The target was a cystatin domain-containing protein from Burkholderiaceae. Its site combined a largely helical surface, bearing exposed hydrophobic side chains, with a neighboring loop rich in acidic residues.

Target sequence: MKRALFALALAAPGVCVAKLPAGLPCPSWPTNIAEVALKNAKIVDIADLDESKTQAQPIAIQQIGKDLYRQVYSITFHSKSGKTFHVITVNNASSEECSMSDVTVYQASKIPE

The binder was an antibody Fv, starting from: VH: EVQLVQSGAEVKKPGESLKISCKGSGYTFEYHNIGWVRQMPGKGLEWMGDILPENDYATYSEKFKVQVTISADKSISTAYLQWSSLKASDTAMYYCARIKVLPDSLGKYYLDYWGQGTLVTVSS VL: DIVMTQTPLSLSVTPGQPASISCRSSQSLVDSSGNNYLHWYLQKPGQSPQLLIYKASNRFSGVPDRFSGSGSGTDFTLKISRVEAEDVGVYYCSQGSTRLTTFGQGTKVEIK

The predicted pose of the binder on its target:
Amino acid sequence: MKRALFALALAAPGVCVAKLPAGLPCPSWPTNIAEVALKNAKIVDIADLDESKTQAQPIAIQQIGKDLYRQVYSITFHSKSGKTFHVITVNNASSEECSMSDVTVYQASKIPE
Amino acid sequence: EVQLVQSGAEVKKPGESLKISCKGSGYTFEYHNIGWVRQMPGKGLEWMGDILPENDYATYSEKFKVQVTISADKSISTAYLQWSSLKASDTAMYYCARIKVLPDSLGKYYLDYWGQGTLVTVSS
Amino acid sequence: DIVMTQTPLSLSVTPGQPASISCRSSQSLVDSSGNNYLHWYLQKPGQSPQLLIYKASNRFSGVPDRFSGSGSGTDFTLKISRVEAEDVGVYYCSQGSTRLTTFGQGTKVEIK
């Protein structure tokens, strides 16, 4: 029993998996849009990213309609030179499609102490 | 009900320009990448590149990046493959396909729906 | 680039008999969760390719259950339990990752 709860604690924090359809939350659409947003803002070229190191952490998901969810991701990109870039994304998804809306992308940085 | 309908066959001469099209229907066109695949006569399938119409971001395989331009016009749900100067070696069948990204992945995908193909013949 | 190698390149089968096609990738296609990102397509004569199997073993909608996929990591197999005339064509294995798709060379299946 305690061992099973420990294994479930490795699931994404802040997301209730028991009530979500399969395939949600989905990182694919917000990650793709965020990459291009960083390139368009001239923060980093996509060619300079090590995409194998990209981390997408779901922060929140809220049902907003019949099979329609608003999801929030914290995404960390890594350059090939070792720099990191943090964004917060907001988009809508369904059990069938990750891309039910545009993606709002916020560049995030740690507030200095 | 997802359909990809490509423009008709083309017969061209070396040095001419060409732009072929792929129109998507039955889904939100701009939210899904469209890939292009070449098949030379009697040969296998070769990946050329893709585009996301929502933001016009195109990528190319290394072999094709200087040879073709991939573009889209999301207002008419259409992707394009374009040559500025055709060669006889461009004679092939060209397919468009819709990219289905796997939900829990960060970029793994398969090609779930394909256009009917556009035959391009380039000869003197 | 990930290289996909199919064997055999050609296969002649008596109707009603089984067929088996192998695909080997130059890099592992399995992730830490055990998902195998290997897909199979069929191009029937005169037609565009169509998806048969995704993620190594999942039949796409409308694909008959005589088609099955198996394998993990670098070695994958497509099986047809009883070949029918409509199954003739060229079979391709493929992977799609990070804006790049690679295909195997194709396996032509004919009825003997």

Binder residues are labeled HC (heavy chain) or LC (light chain) and numbered sequentially along each chain; unlabeled residues belong to the target. All structures and binding outcomes here were computed, and none was measured.

In the starting model, HC Y31, HC H32 and HC K100 engaged the acidic loop between E96 and D102. CDR-H2 lay along the helical surface around V36, CDR-H3 covered P27 and S28, and LC R99 formed salt bridges with E35 and E51.

## Variant 1: HC Y31H

HC Y31H gave a large predicted loss against the starting design. The CDR-H1 tyrosine had rested against W29, S99 and S101 and hydrogen-bonded to S99 and D102. With histidine, the complex could not be modeled reliably. The shorter ring probably could not both fill that space and reach D102.

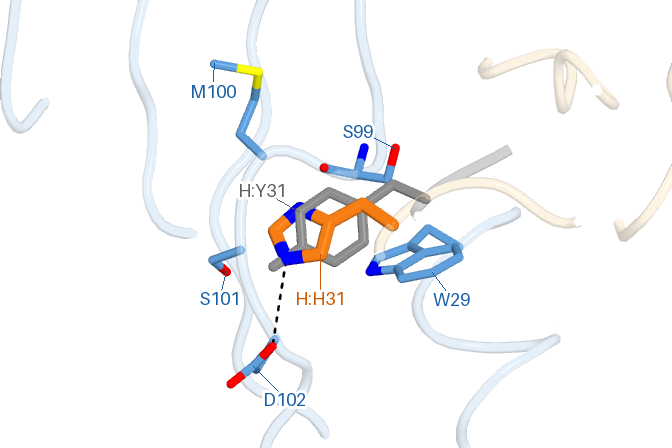
HC Y31H, with the old side chain in gray, the new one in orange, and target residues W29, S99, M100, S101 and D102 in blue. Each close-up shows one of several predicted models, with close polar atoms joined by dashes; the text follows the consensus of the predictions, so the two can differ.

## Variant 2: HC N33P/Y57W

Computed binding fell sharply with HC N33P/Y57W. HC N33 in CDR-H1 had only grazed N32, while HC Y57 in CDR-H2 had lain against V36, K39 and I46. The variant's placement was uncertain, and this pairing could not separate the effect of a backbone-restricting proline from that of a bulkier ring.

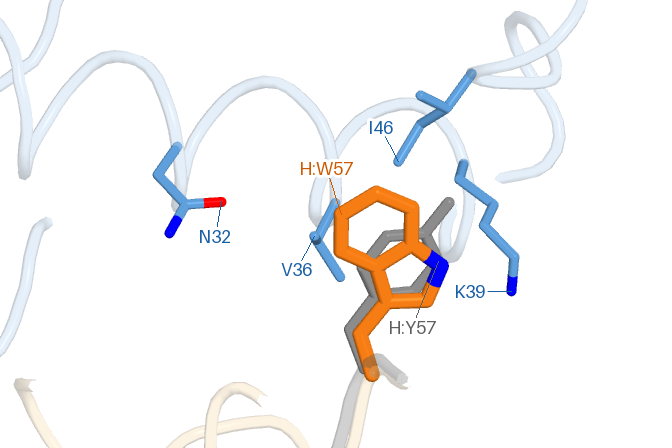
HC Y57W, laid onto the earlier design's pose, with target N32, V36, K39 and I46.

## Variant 3: HC N33L

HC N33L was computed to be strongly unfavorable. No dependable pose emerged, and the asparagine's slight contact with N32 hardly explained so large a loss. Leucine is similar in size but lacks the amide, so polarity may have mattered here.

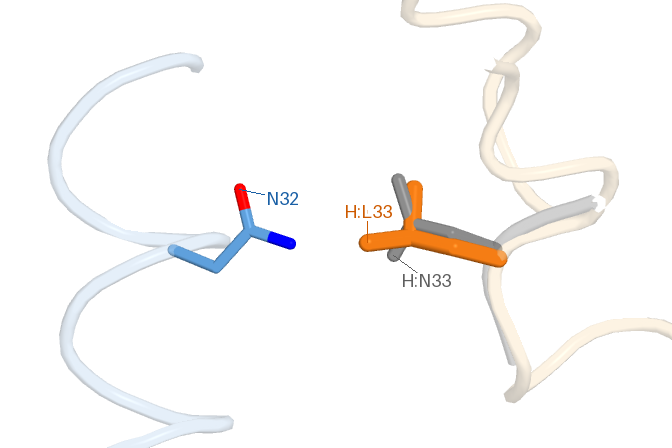
HC N33L beside target N32, overlaid on the earlier design's pose.

## Variant 4: HC L102Y

A large predicted loss followed HC L102Y in CDR-H3. The leucine had merely brushed S28, and the tyrosine variant could not be placed with confidence. The contacts offered no explanation, though an aromatic ring may have fitted the binder's own loop poorly.

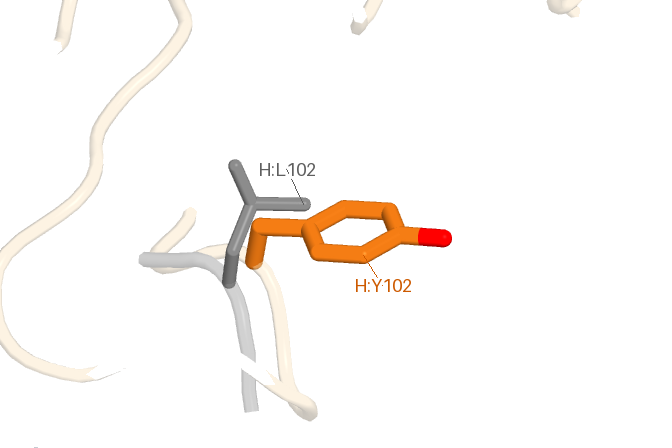
HC L102Y on the earlier design's pose, with no target residue close enough to draw.

## Variant 5: HC Y57R

With HC Y57R, computed binding went down steeply. The tyrosine's contacts with V36, K39 and I46 gave way to an unreliable model. Arginine probably covered the hydrophobic pair less well than a ring, and it would have brought positive charge near K39.

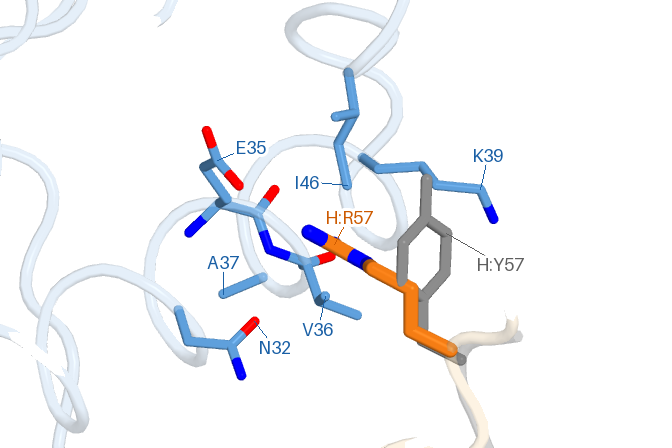
HC Y57R, superimposed on the earlier design's pose, among target residues including V36, K39 and I46.

## Variant 6: HC S105V

HC S105V produced a large predicted loss. This CDR-H3 serine had sat at the fringe of P27 and S28, and valine left the binding geometry unresolved. Such light contacts did not account for the result; a branched side chain might have disturbed the loop's conformation.

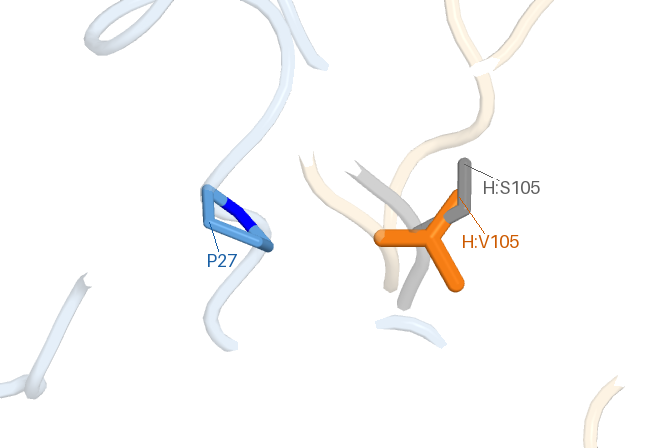
HC S105V next to target P27.

## Variant 7: HC N33P

On its own, HC N33P was computed to be highly unfavorable. The asparagine near N32 was again gone, and again no trustworthy pose resulted. Proline removes both the side-chain amide and the backbone NH. It sufficed for a loss like that of variant 2, leaving the effect of HC Y57W unknown.

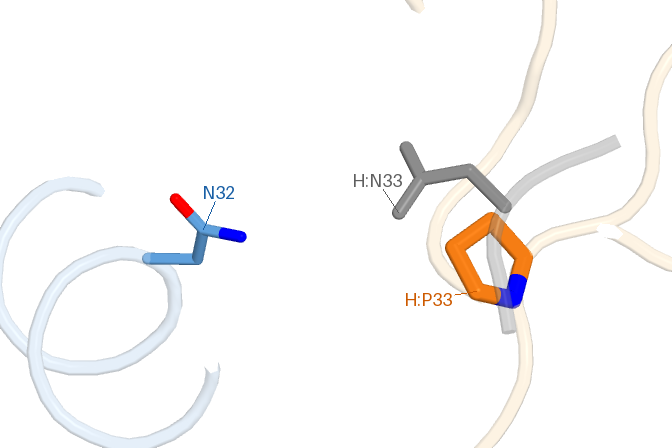
HC N33P next to target N32.

## Variant 8: HC L106T

Computed binding dropped far below the running best with HC L106T. The CDR-H3 leucine had nestled among P27, T31 and T54, whereas the threonine variant had no well-defined position. A shorter, more polar side chain probably covered this patch inadequately.

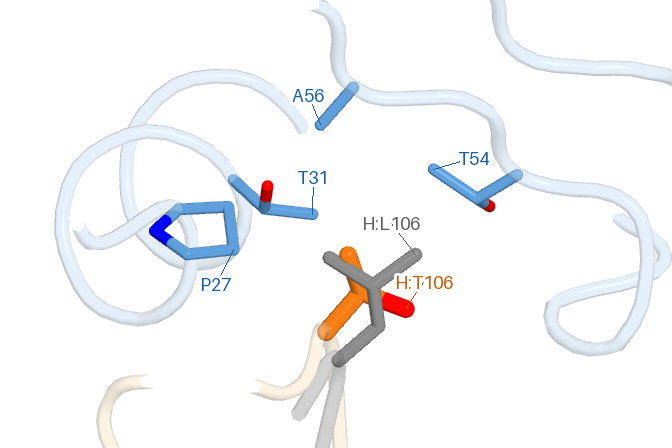
HC L106T with target P27, T31, T54 and A56.

## Variant 9: HC L102P

HC L102P brought a predicted loss, though a milder one than tyrosine had at this position. The leucine's marginal contact with S28 was replaced by an uncertain pose. Proline may have restricted the CDR-H3 backbone unhelpfully. The starting design remained the running best.

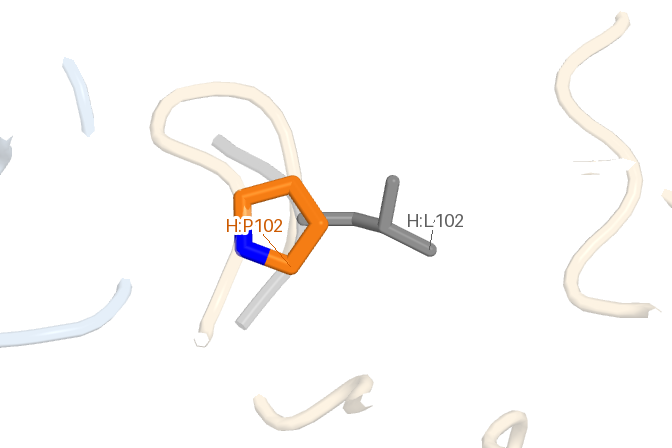
HC L102P, with no target residue near enough to show.

## Variant 10: HC N55L/P103L

HC N55L/P103L gave a predicted gain and became the running best. In CDR-H2, HC L55 kept the asparagine's contact with V36 and added I33. In CDR-H3, HC P103 had only skimmed G23, C26, P27 and S28, but leucine settled against G23, C26, E96, E97 and C98.

Elsewhere, HC L52 gained contact with I33 and V36 and HC E54 with I33, while HC Y31 lost its packing against W29. Both leucines plausibly buried more nonpolar surface, but neither was tested alone, so neither could be credited separately.

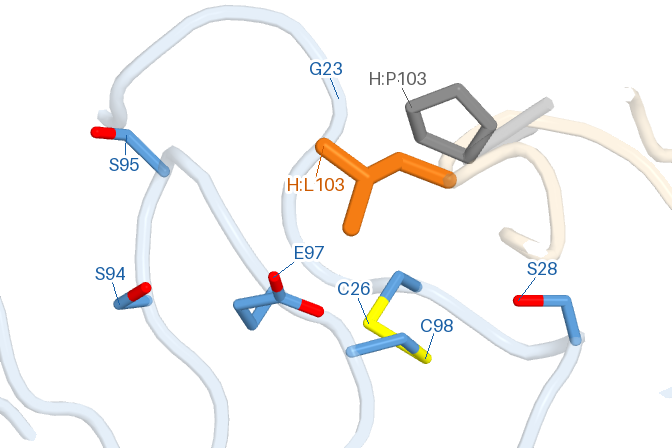
HC P103L among target residues including G23, C26, E97 and C98.

## Variant 11: HC L102I

Computed binding went up with HC L102I, which was carried forward. Leucine in the running best already made a backbone hydrogen bond to S28, and isoleucine kept it. The differences lay elsewhere: the backbones of HC L103 and HC S105 now also bonded to S28, and HC N33 bonded to N32. Isoleucine's β-branched hydrophobic side chain may have favored a loop shape that aligned these groups.

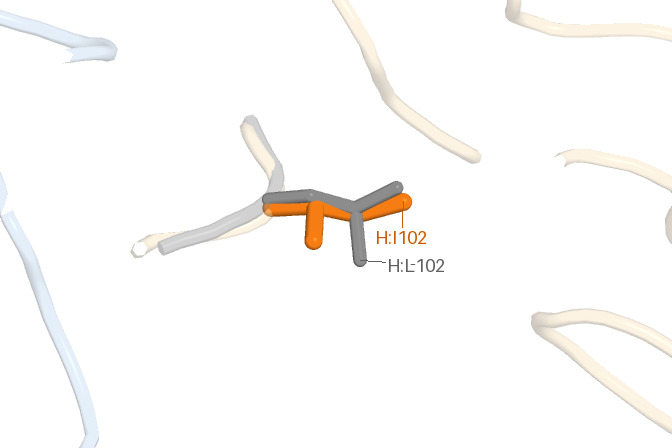
HC L102I, with no target residue within drawing range.

## Variant 12: HC E30T

HC E30T was computed to be favorable and joined the running best. Both side chains at this CDR-H1 position only grazed W29, and HC Y31 lost packing against D102, so the contacts did not explain the gain. One possibility was that removing a negative charge eased repulsion from the target's acidic loop.

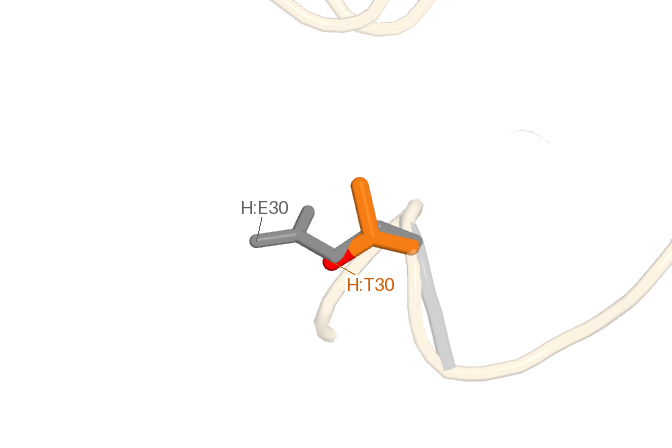
HC E30T, with no target residue close enough to appear.

## Variant 13: HC V101W

HC V101W led to a predicted loss and was not kept. The CDR-H3 valine had fitted against S28 and W29; tryptophan met W29 and N32 instead. HC Y31 gained packing against W29 and D102 but lost its hydrogen bond to the D102 side chain. The bonds from HC H32 to E97 and HC N33 to N32 also disappeared, suggesting that the bulky indole displaced CDR-H1's polar contacts.

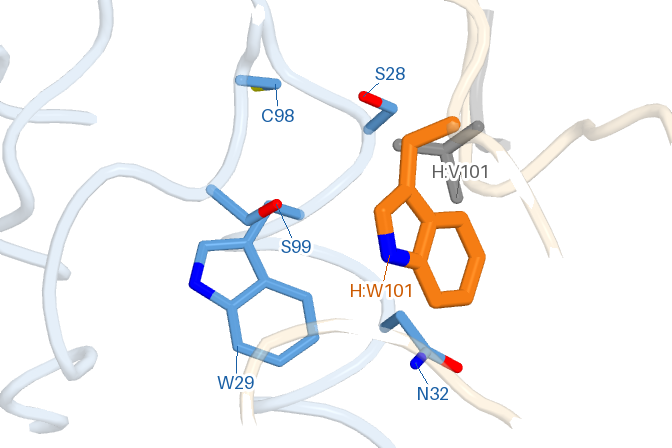
HC V101W with target S28, W29, N32, C98 and S99.

## Variant 14: HC L106I

HC L106I left computed binding essentially unchanged, and the running best kept its leucine. Isoleucine touched the same residues, P27, T31 and T54. Set beside the threonine result, this suggested that the patch tolerated β-branching if the side chain stayed large and hydrophobic enough.

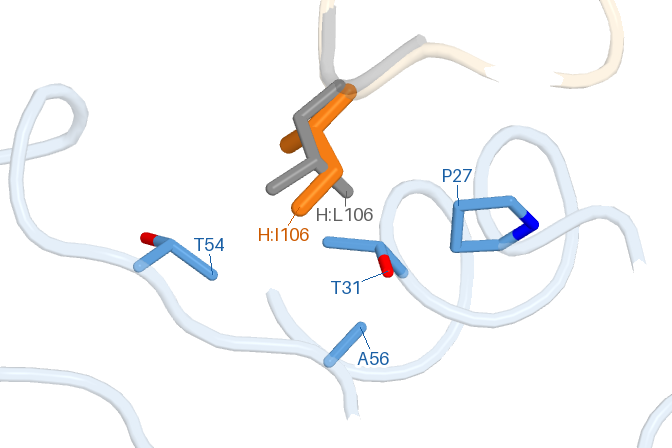
HC L106I with target P27, T31, T54 and A56.

## Variant 15: HC I102S

The predicted loss from HC I102S was large. Serine preserved the backbone hydrogen bond to S28, but HC L103 lost its own, HC N33 lost its bond to N32, and HC D104 parted from G23. As with the earlier substitutions here, the side chain seemed to act through loop shape, which a small polar residue may have failed to support.

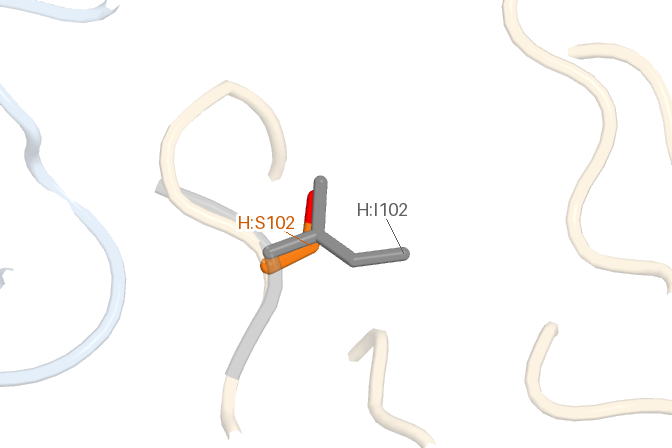
HC I102S, with no target residue near enough to include.

## Variant 16: HC L55W/S105D

HC L55W/S105D was computed to be far less favorable than the running best. Tryptophan retained the leucine's contacts with I33 and V36 and extended to A37 and N40, while aspartate lost the serine's backbone hydrogen bond with S28. HC Y31 traded packing against M100 for D102, HC E54 left I33, and HC L103 left E97. The wider reach along the helix evidently did not offset these changes, but either substitution could have caused the loss.

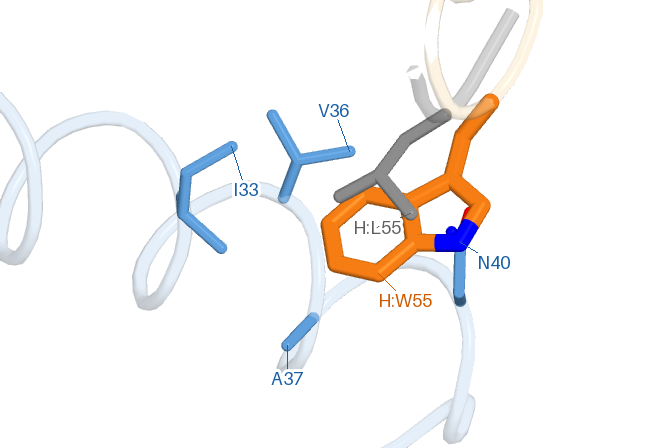
HC L55W with target I33, V36, A37 and N40.

## The best design and what the target favored

Variant 12, carrying HC E30T/N55L/L102I/P103L, was the best overall, with a confidently modeled interface and a large predicted gain over the start.

Final sequence: VH: EVQLVQSGAEVKKPGESLKISCKGSGYTFTYHNIGWVRQMPGKGLEWMGDILPELDYATYSEKFKVQVTISADKSISTAYLQWSSLKASDTAMYYCARIKVILDSLGKYYLDYWGQGTLVTVSS VL: DIVMTQTPLSLSVTPGQPASISCRSSQSLVDSSGNNYLHWYLQKPGQSPQLLIYKASNRFSGVPDRFSGSGSGTDFTLKISRVEAEDVGVYYCSQGSTRLTTFGQGTKVEIK

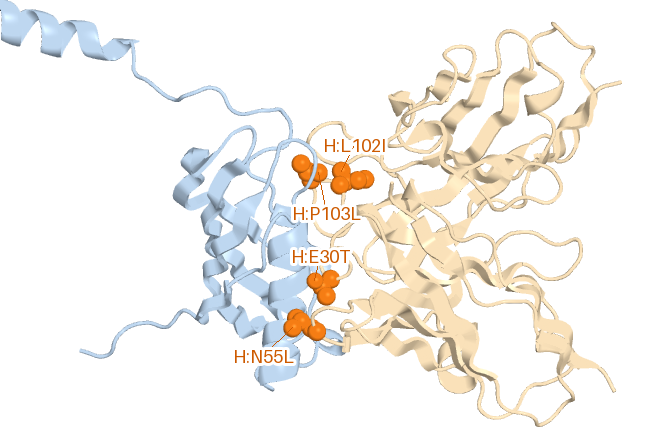
The final complex, with the target in pale blue, the binder in pale orange, and side chains that differ from the start as orange spheres.

The predictions favored hydrophobic cover for the helical surface: HC L52 and HC L55 over I33 and V36, tyrosine at HC 57 against V36, K39 and I46, and leucine or isoleucine at HC 106. Leucine at HC 103 spanned C26 and C98, although its predicted benefit was seen only together with HC L55.

The polar side of the modeled interface rested on tyrosine at HC 31 reaching D102, asparagine at HC 33 pairing with N32, and HC H32 and HC K100 engaging E97. The CDR-H3 backbone bonded to S28, and the design fared best with compact valine at HC 101, isoleucine at HC 102 and serine at HC 105. Threonine was preferred to glutamate at HC 30. The LC, never varied, contributed LC T98 against E51.

The predictions argued against histidine at HC 31, leucine or proline at HC 33, arginine at HC 57, tryptophan at HC 101, tyrosine, proline or serine at HC 102, valine at HC 105, threonine at HC 106, and the HC L55W/S105D pair. They also favored caution at lightly contacting positions, where several of the largest computed losses arose.